The target is a DUF4102 domain-containing protein from Sphingomonas, and the binder is a nanobody.

Target sequence: MALTALAIRNAKPRAKPHKLADAHSLYLLITPSGAKYWRLGYRFLDKQKTLALGVWPDVGLAEARDKRDAARKLIADSVDPLIETRRRKLCAQIDATIFQGCRRGMVS

Starting nanobody sequence: QVQLVESGGGLVQVGGSLRLSCVVSGSIKRIGYAGWYRQAPGKRREMVADISSDGSANYAGSVKGRFTISRDNAKKTSYLQMNNVKPEDTGVYYCRLSNLSSYWGQGTQVTVSS

The two are predicted to dock like this:
Amino acid sequence: MALTALAIRNAKPRAKPHKLADAHSLYLLITPSGAKYWRLGYRFLDKQKTLALGVWPDVGLAEARDKRDAARKLIADSVDPLIETRRRKLCAQIDATIFQGCRRGMVS
Amino acid sequence: QVQLVESGGGLVQVGGSLRLSCVVSGSIKRIGYAGWYRQAPGKRREMVADISSDGSANYAGSVKGRFTISRDNAKKTSYLQMNNVKPEDTGVYYCRLSNLSSYWGQGTQVTVSS
Repeated sequence: MALTALAIRNAKPRAKPHKLADAHSLYLLITPSGAKYWRLGYRFLDKQKTLALGVWPDVGLAEARDKRDAARKLIADSVDPLIETRRRKLCAQIDATIFQGCRRGMVS
Repeated sequence: QVQLVESGGGLVQVGGSLRLSCVVSGSIKRIGYAGWYRQAPGKRREMVADISSDGSANYAGSVKGRFTISRDNAKKTSYLQMNNVKPEDTGVYYCRLSNLSSYWGQGTQVTVSS
């Protein structure tokens, strides 16, 4: 079942971590301390992997769903979104005139 | 390097209108999620409006019917049209872009005076 903003806001921690699922393998991980993390489960090169998409409420439901869809497009193109996320973070922080991989417009 | 540059902030009288713009610069191929957030003195940053890649828009209840978010994908620009502004709309407005990673602008001050 798809999540709602109300369901996310009202979700309470339990003794063990638990998940609230949305569509297409997006879920919200709720820790015993009450932290709420967006995650995407996916398979890549025959391995089950998990992509962190941010922390609620900094990343809201609409943004998390958009990030999921962006990641799913990468997976469909045989690009590991975990690696691509790290590359984009690096390029956002460094001077593109110094790192040639960023100057070719590889940040997206 | 990706930079978000906000413009259009300033002083506006109660009941007036203001249009905020956010232009993406740097080596980015696609705009995905775009949002506008605000932070009033002594308060947490809150979402005001956002628009998803598919064009679906969401608004905070306090601004629904008064503010409109829009996007020009060709110009890599998002807009927040603020109509019928109220004193509680005062704050620093931040542009946010997400495309797998999230980016913030530096913010633009909006001050609503009576």

Every structure and every outcome described here was computed; none comes from a laboratory binding test.

Round 1 made two edits together, R30->N/S98->H. R30, in the nanobody's first binding loop (CDR1), sat close to the target's K73, positive charge facing positive charge. S98, in the third loop (CDR3), hydrogen-bonded to the target's E63 and rested against it. Predicted binding was far weaker, and the parent sequence stayed as it was. The model no longer settled on a placement for the nanobody, so there were no new contacts to read. Removing R30's charge should have eased a repulsion, so a possible culprit is histidine's extra bulk at 98, although the pair cannot be separated here.

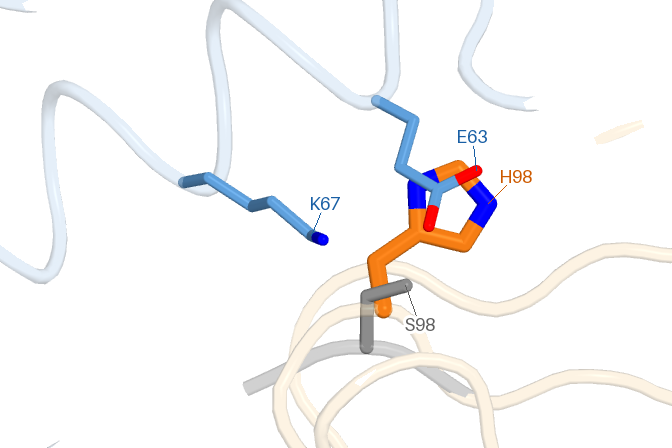
S98->H, with the old side chain in gray, the new one in orange and the target's E63 and K67 in blue, laid onto the earlier design's pose. In every panel, a dashed line is a polar contact in that particular model; the text counts only contacts that most of the models share.

Round 2 tried S102->D, also in CDR3. In the parent sequence, the small polar side chain of S102 hydrogen-bonded to both E63 and K67, an acidic and a basic residue on the same target helix. With aspartate there, predicted binding became far weaker, the model found no dependable arrangement of the two proteins, and serine was kept. Aspartate could attract K67, but it would also bring a negative charge up to E63, and that repulsion may explain the loss.

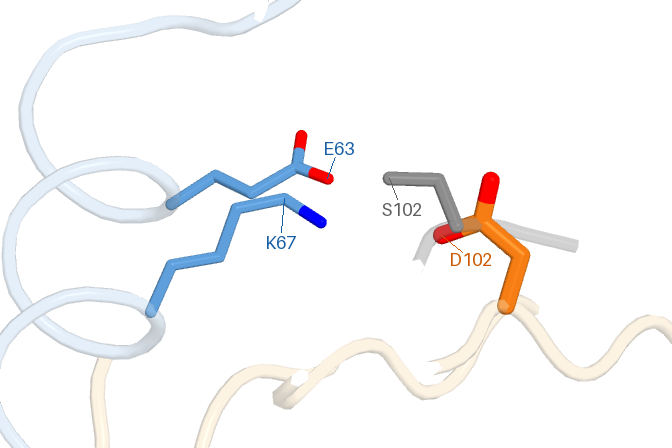
S102->D beside the target's E63 and K67.

Round 3 turned to R96->N. R96 is the CDR3 arginine that formed salt bridges with the target's D58 and E63 and also lay against E63. Asparagine is polar but uncharged. The result was much weaker predicted binding, again without a trustworthy pose, and R96 stayed. The likely reason is simple: asparagine can still hydrogen-bond, but it cannot supply the positive charge that paired with two acids.

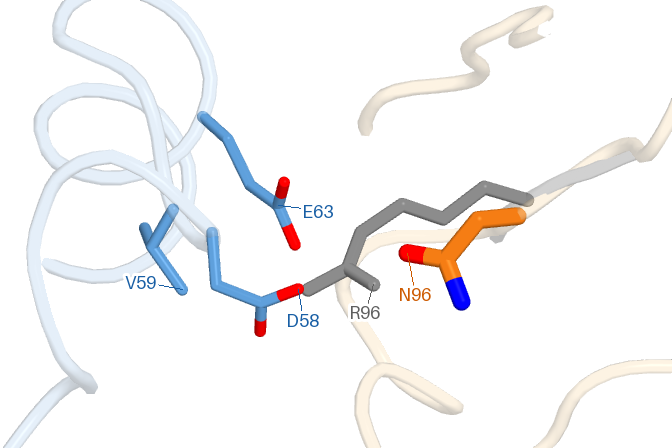
R96->N near the target's D58, V59 and E63, laid onto the earlier design's pose.

Round 4 combined S53->N/Y103->E. S53, in the second loop (CDR2), made two hydrogen bonds to the target's D66, one of them through its backbone. Y103, near the end of CDR3, had no lasting contact with the target. This pair left predicted binding far weaker, with the nanobody's position unresolved, so neither edit was kept. Asparagine is larger than serine and might have disturbed the contact with D66, but glutamate arrived at the same time, and the contacts do not show which edit did the harm.

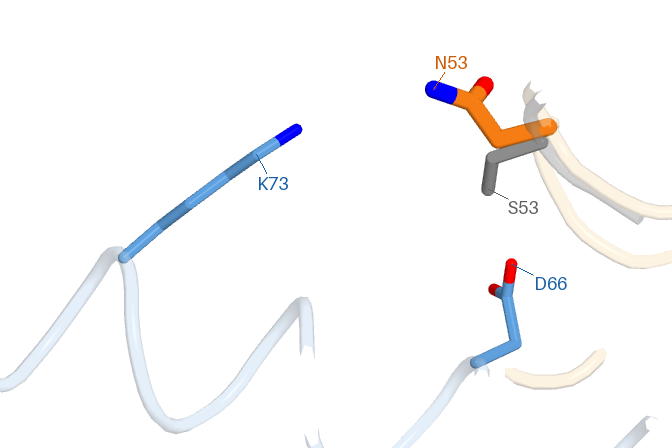
S53->N near the target's D66 and K73, laid onto the earlier design's pose.

Round 5 returned to two positions with S53->T/S102->R. As before, S53 was bonded to D66, and S102 to both E63 and K67. Threonine keeps serine's hydroxyl and adds a methyl group; arginine is long and positively charged. Predicted binding was again far weaker, no reliable pose emerged, and the parent sequence was unchanged. At 102, arginine could attract E63 but would repel K67, the mirror image of aspartate's problem. That is only a plausible contribution, since threonine changed alongside it.

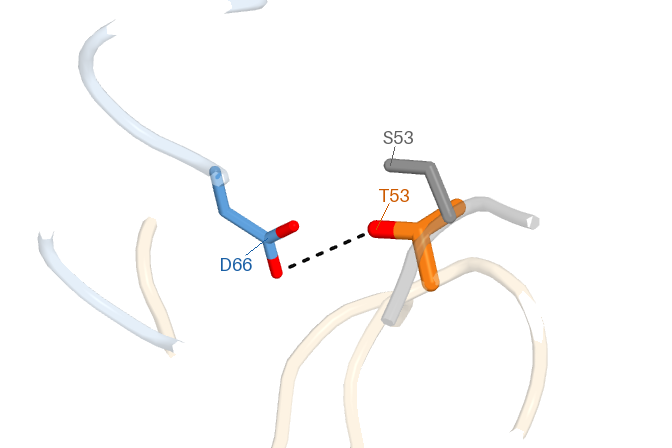
S53->T facing the target's D66.

Round 6 tested S101->L. S101, at the tip region of CDR3, had only slight contact with the target's K67, T85 and R88. This time predicted binding was stronger, and L101 was carried forward into the parent sequence. The leucine lay against R88 and K89, while its neighbor L100 gained a backbone hydrogen bond to K67. Both target residues are basic, but their long side chains include greasy stretches, and a nonpolar leucine probably covers these better than a small serine does.

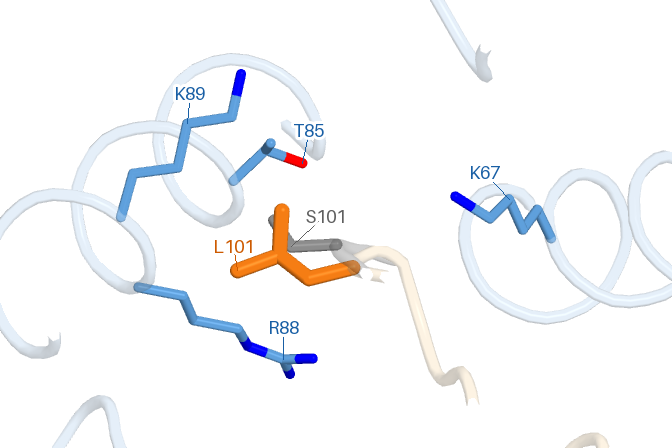
S101->L among the target's K67, T85, R88 and K89.

Round 7 edited two CDR3 residues, N99->Y/L101->G. N99 held the target's R88 through a backbone hydrogen bond, and L101 was the newly adopted leucine resting on R88 and K89. Predicted binding was weaker than the parent's, so both edits were dropped. Y99 did find contacts, with A70 and R88, and R96 gained a hydrogen bond to the backbone of D58. G101, however, kept only a faint touch on K67. Glycine has no side chain to cover the surface, which probably cost more than the tyrosine returned.

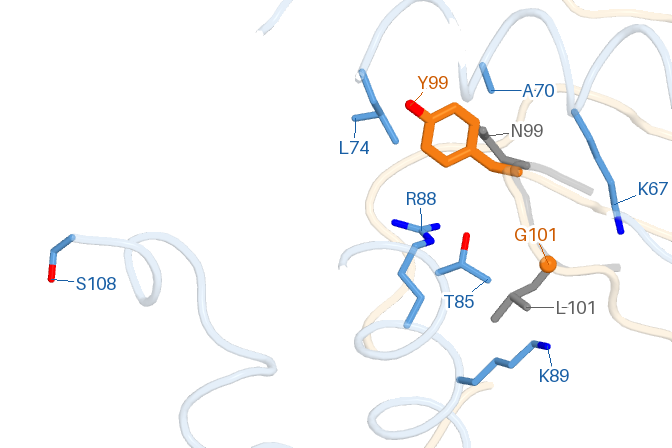
N99->Y and L101->G near the target's K67, A70, T85, R88 and K89.

Round 8 kept L101 and paired the same tyrosine with a change in CDR2: S52->R/N99->Y. S52 had brushed A62 and D66, and N99 still bonded to R88 through its backbone. Predicted binding was essentially unchanged, and the parent sequence stayed in place. The new R52 reached A62, R65 and D66 and formed a salt bridge with D69, but it also came near R68, another positive charge. Y99 again lay against A70 and R88, V2 touched A92, and R96 bonded to the backbone of D58. Attraction to D69 and repulsion from R68 may have partly cancelled, which would help explain why so many added contacts brought no gain.

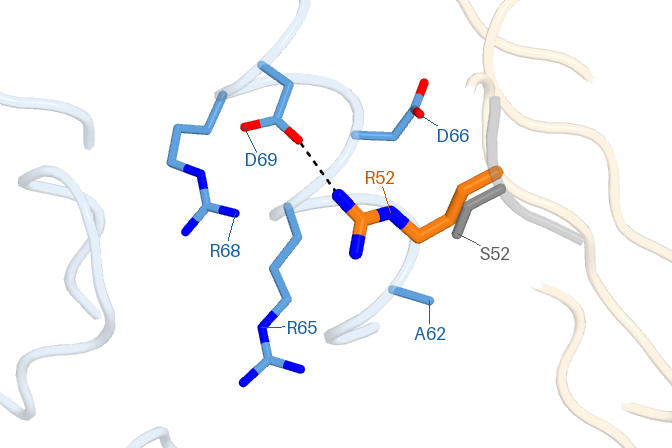
S52->R among the target's A62, R65, D66, R68 and D69.

Round 9 went back to position 98 with a single edit, S98->R. The serine was still hydrogen-bonded to E63 and close against it. Arginine carries the charge that should please an acid, yet predicted binding was far weaker and the model gave no believable pose. S98 remained. Since the charge is favorable for E63, size is the more likely obstacle: a long side chain may not fit where a small one sat.

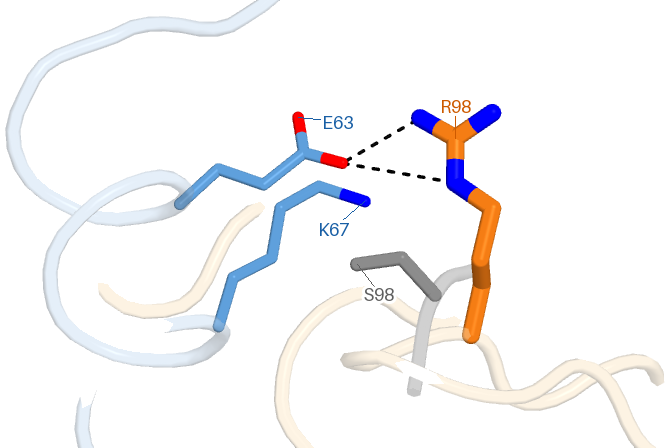
S98->R beside the target's E63 and K67.

Round 10 made the edit S27->L in CDR1. S27 had no stable contact with the target, so there was little to lose. Predicted binding came out about the same, and the edit was not adopted. The leucine did reach the target, lying against A96 and C102, and R96 picked up a hydrogen bond to the backbone of D58. The contacts alone do not say why these additions failed to help; extra touching is not always extra predicted strength.

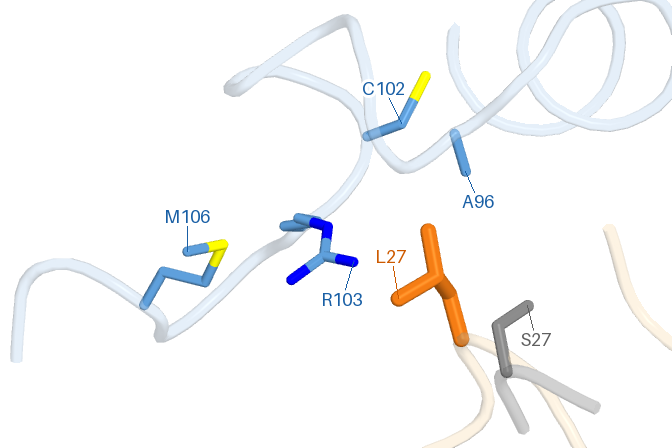
S27->L near the target's A96, C102, R103 and M106.

Round 11 tried S98->D, replacing the serine that bonded to E63 with a side chain only modestly larger but negatively charged. Predicted binding was far weaker, the pose was lost, and serine stayed. Here the likely problem is charge as well as size, because aspartate would set one acid against another at E63.

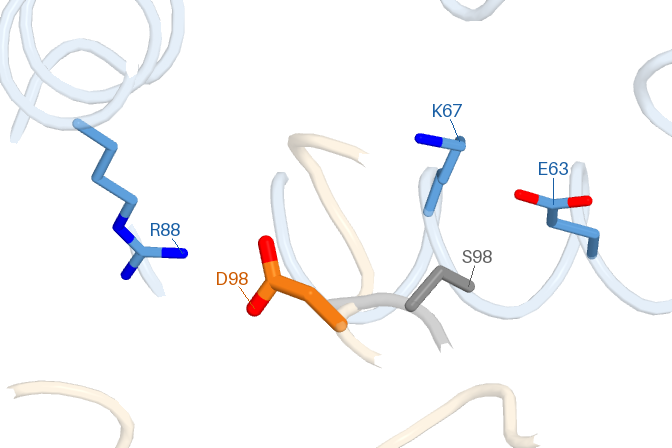
S98->D near the target's E63, K67 and R88.

Round 12 asked about the shape of the greasy residue at 101, with L101->F. The leucine in the parent sequence rested on R88 and K89. Phenylalanine is also nonpolar, but larger, flat and aromatic. Predicted binding was weaker, and L101 was retained. F101 contacted T85 and R88 but no longer K89. Being greasy is therefore not enough at this position; leucine's smaller, branched shape seems to suit the surface better.

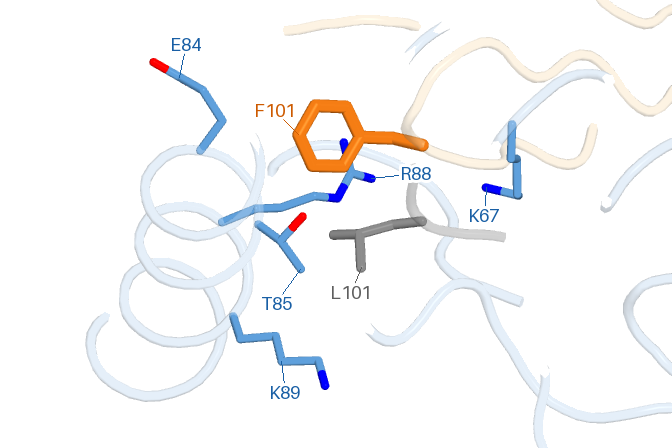
L101->F among the target's K67, E84, T85, R88 and K89.

Round 13 replaced a CDR1 aromatic with a charge, Y33->R. Y33 lay against A62, E63 and D66 on the target and made a backbone hydrogen bond to D66. Predicted binding weakened, and tyrosine was kept. The arginine did form a salt bridge with D66 and still touched A62 and E63, and N99 gained a backbone hydrogen bond to K67. Yet S53 lost both of its hydrogen bonds to D66, and R96 no longer lay against E63. The new salt bridge probably did not repay the loss of tyrosine's broad contact and of its neighbors' bonds.

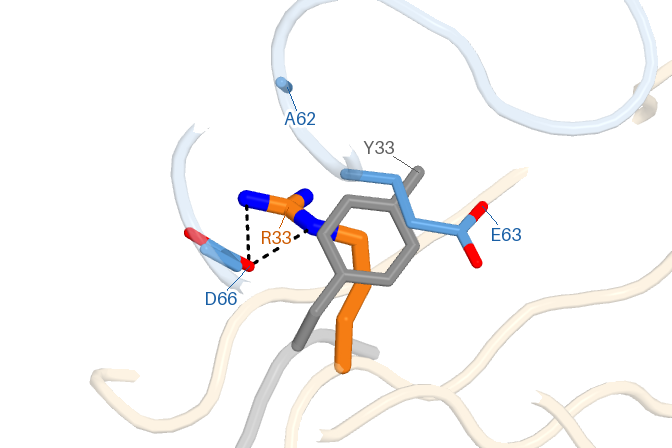
Y33->R facing the target's A62, E63 and D66.

Round 14 changed two CDR3 residues, R96->S/L100->E. R96 still paired with D58 and E63. L100 lay against A71, L74 and R88, with its backbone bonded to K67. Predicted binding was far weaker, no firm pose was found, and both original residues stayed. Serine gives up the charge that met two acids, while glutamate puts a charge against the nonpolar A71 and L74. Either could be damaging, and this round cannot divide the blame.

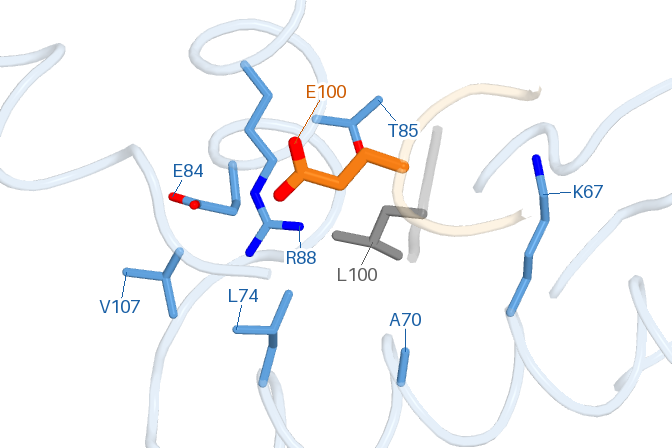
L100->E near the target's K67, A70, L74, E84 and R88, laid onto the earlier design's pose.

Round 15 joined a CDR1 edit to a familiar one in CDR3: K29->P/N99->Y. K29 only grazed S108, near the target's end, and N99 held R88 through its backbone. Predicted binding was stronger, and both edits entered the parent sequence alongside L101. P29 made no lasting contact, while Y99 lay against A70 and R88. S27 gained a backbone hydrogen bond to R88, R96 one to the backbone of D58, and S98 now touched K67. In exchange, S53 lost its backbone bond to D66 and R96 its close packing on E63. Tyrosine's aromatic ring offers more surface than asparagine, but proline changed too, so the gain belongs to the pair.

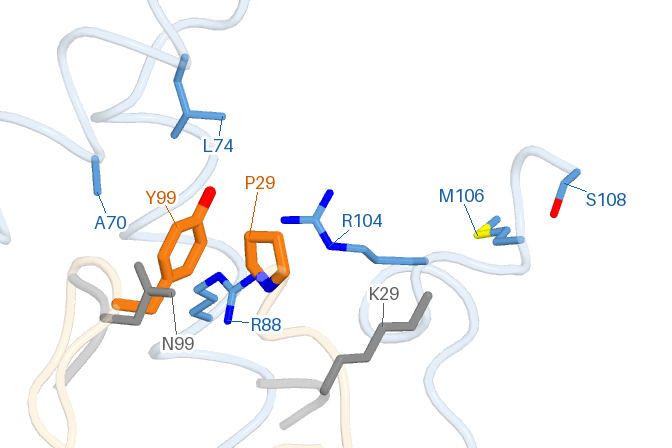
N99->Y and K29->P near the target's A70, L74, R88 and S108.

Round 16 tried G32->F/L101->G. G32, in CDR1, barely reached D66, while L101 now lay against T85, R88 and K89. Predicted binding was far weaker, and neither edit was accepted. F32 did contact A70, and S53 regained its backbone bond to D66. But G101 merely grazed K67, Y33 lost its backbone bond to D66, R96 lost its salt bridge with D58, and S98 lost its contact with K67. Removing leucine's nonpolar surface likely contributed, though how much is due to phenylalanine is unknown.

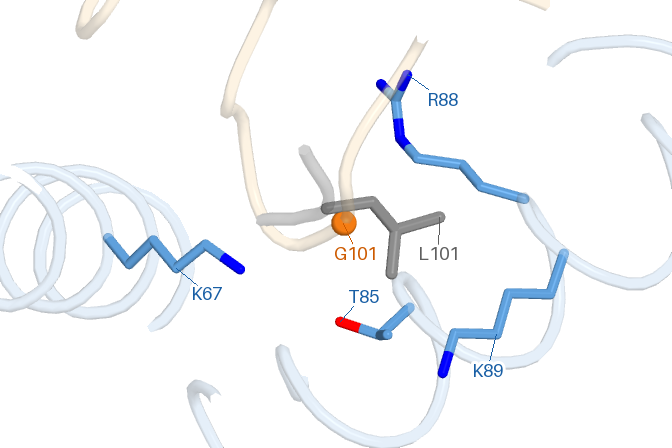
L101->G near the target's K67, T85, R88 and K89.

The best design overall was therefore the one from round 15, carrying K29->P, N99->Y and S101->L. Its predicted binding is far stronger than the starting nanobody's.

Final nanobody sequence: QVQLVESGGGLVQVGGSLRLSCVVSGSIPRIGYAGWYRQAPGKRREMVADISSDGSANYAGSVKGRFTISRDNAKKTSYLQMNNVKPEDTGVYYCRLSYLLSYWGQGTQVTVSS

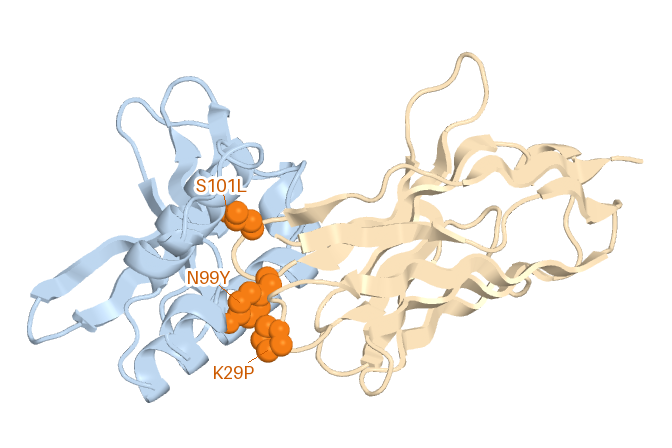
The whole final complex, with the target in pale blue, the nanobody in pale orange and the side chains that differ from the start as orange spheres.

What the predictions favor is a nanobody that meets two neighboring kinds of surface. Toward the target's acidic D58, E63 and D66, they favor arginine at 96: asparagine alone was far worse, and serine also failed, though alongside another edit. Tyrosine at 33 did better than arginine, even though arginine formed a salt bridge. Position 98 favors a small serine, since arginine and aspartate each failed alone and histidine failed in a pair. Serine also looks best at 102, between E63 and K67, where aspartate failed alone and arginine failed in a pair. Serine at 53 bonds to D66, but its replacements were tested only in pairs, so its importance is less certain.

Toward A70, A71, L74 and the greasy parts of R88 and K89, the predictions favor nonpolar side chains. Leucine at 101 has the clearest support: it beat serine and phenylalanine in single edits, and both pairs containing glycine there were worse. Leucine at 100 suits its surroundings, though its only replacement, glutamate, came with the loss of R96. Tyrosine at 99 makes sensible contacts, but its benefit was never separated from that of its partners, and neither was proline's at 29.

The things to avoid are losing the positive charge at 96, placing bulk or a negative charge at 98, and putting a full charge at 102. New contacts alone are a poor guide: the edits at 27 and 52 added several without any predicted gain.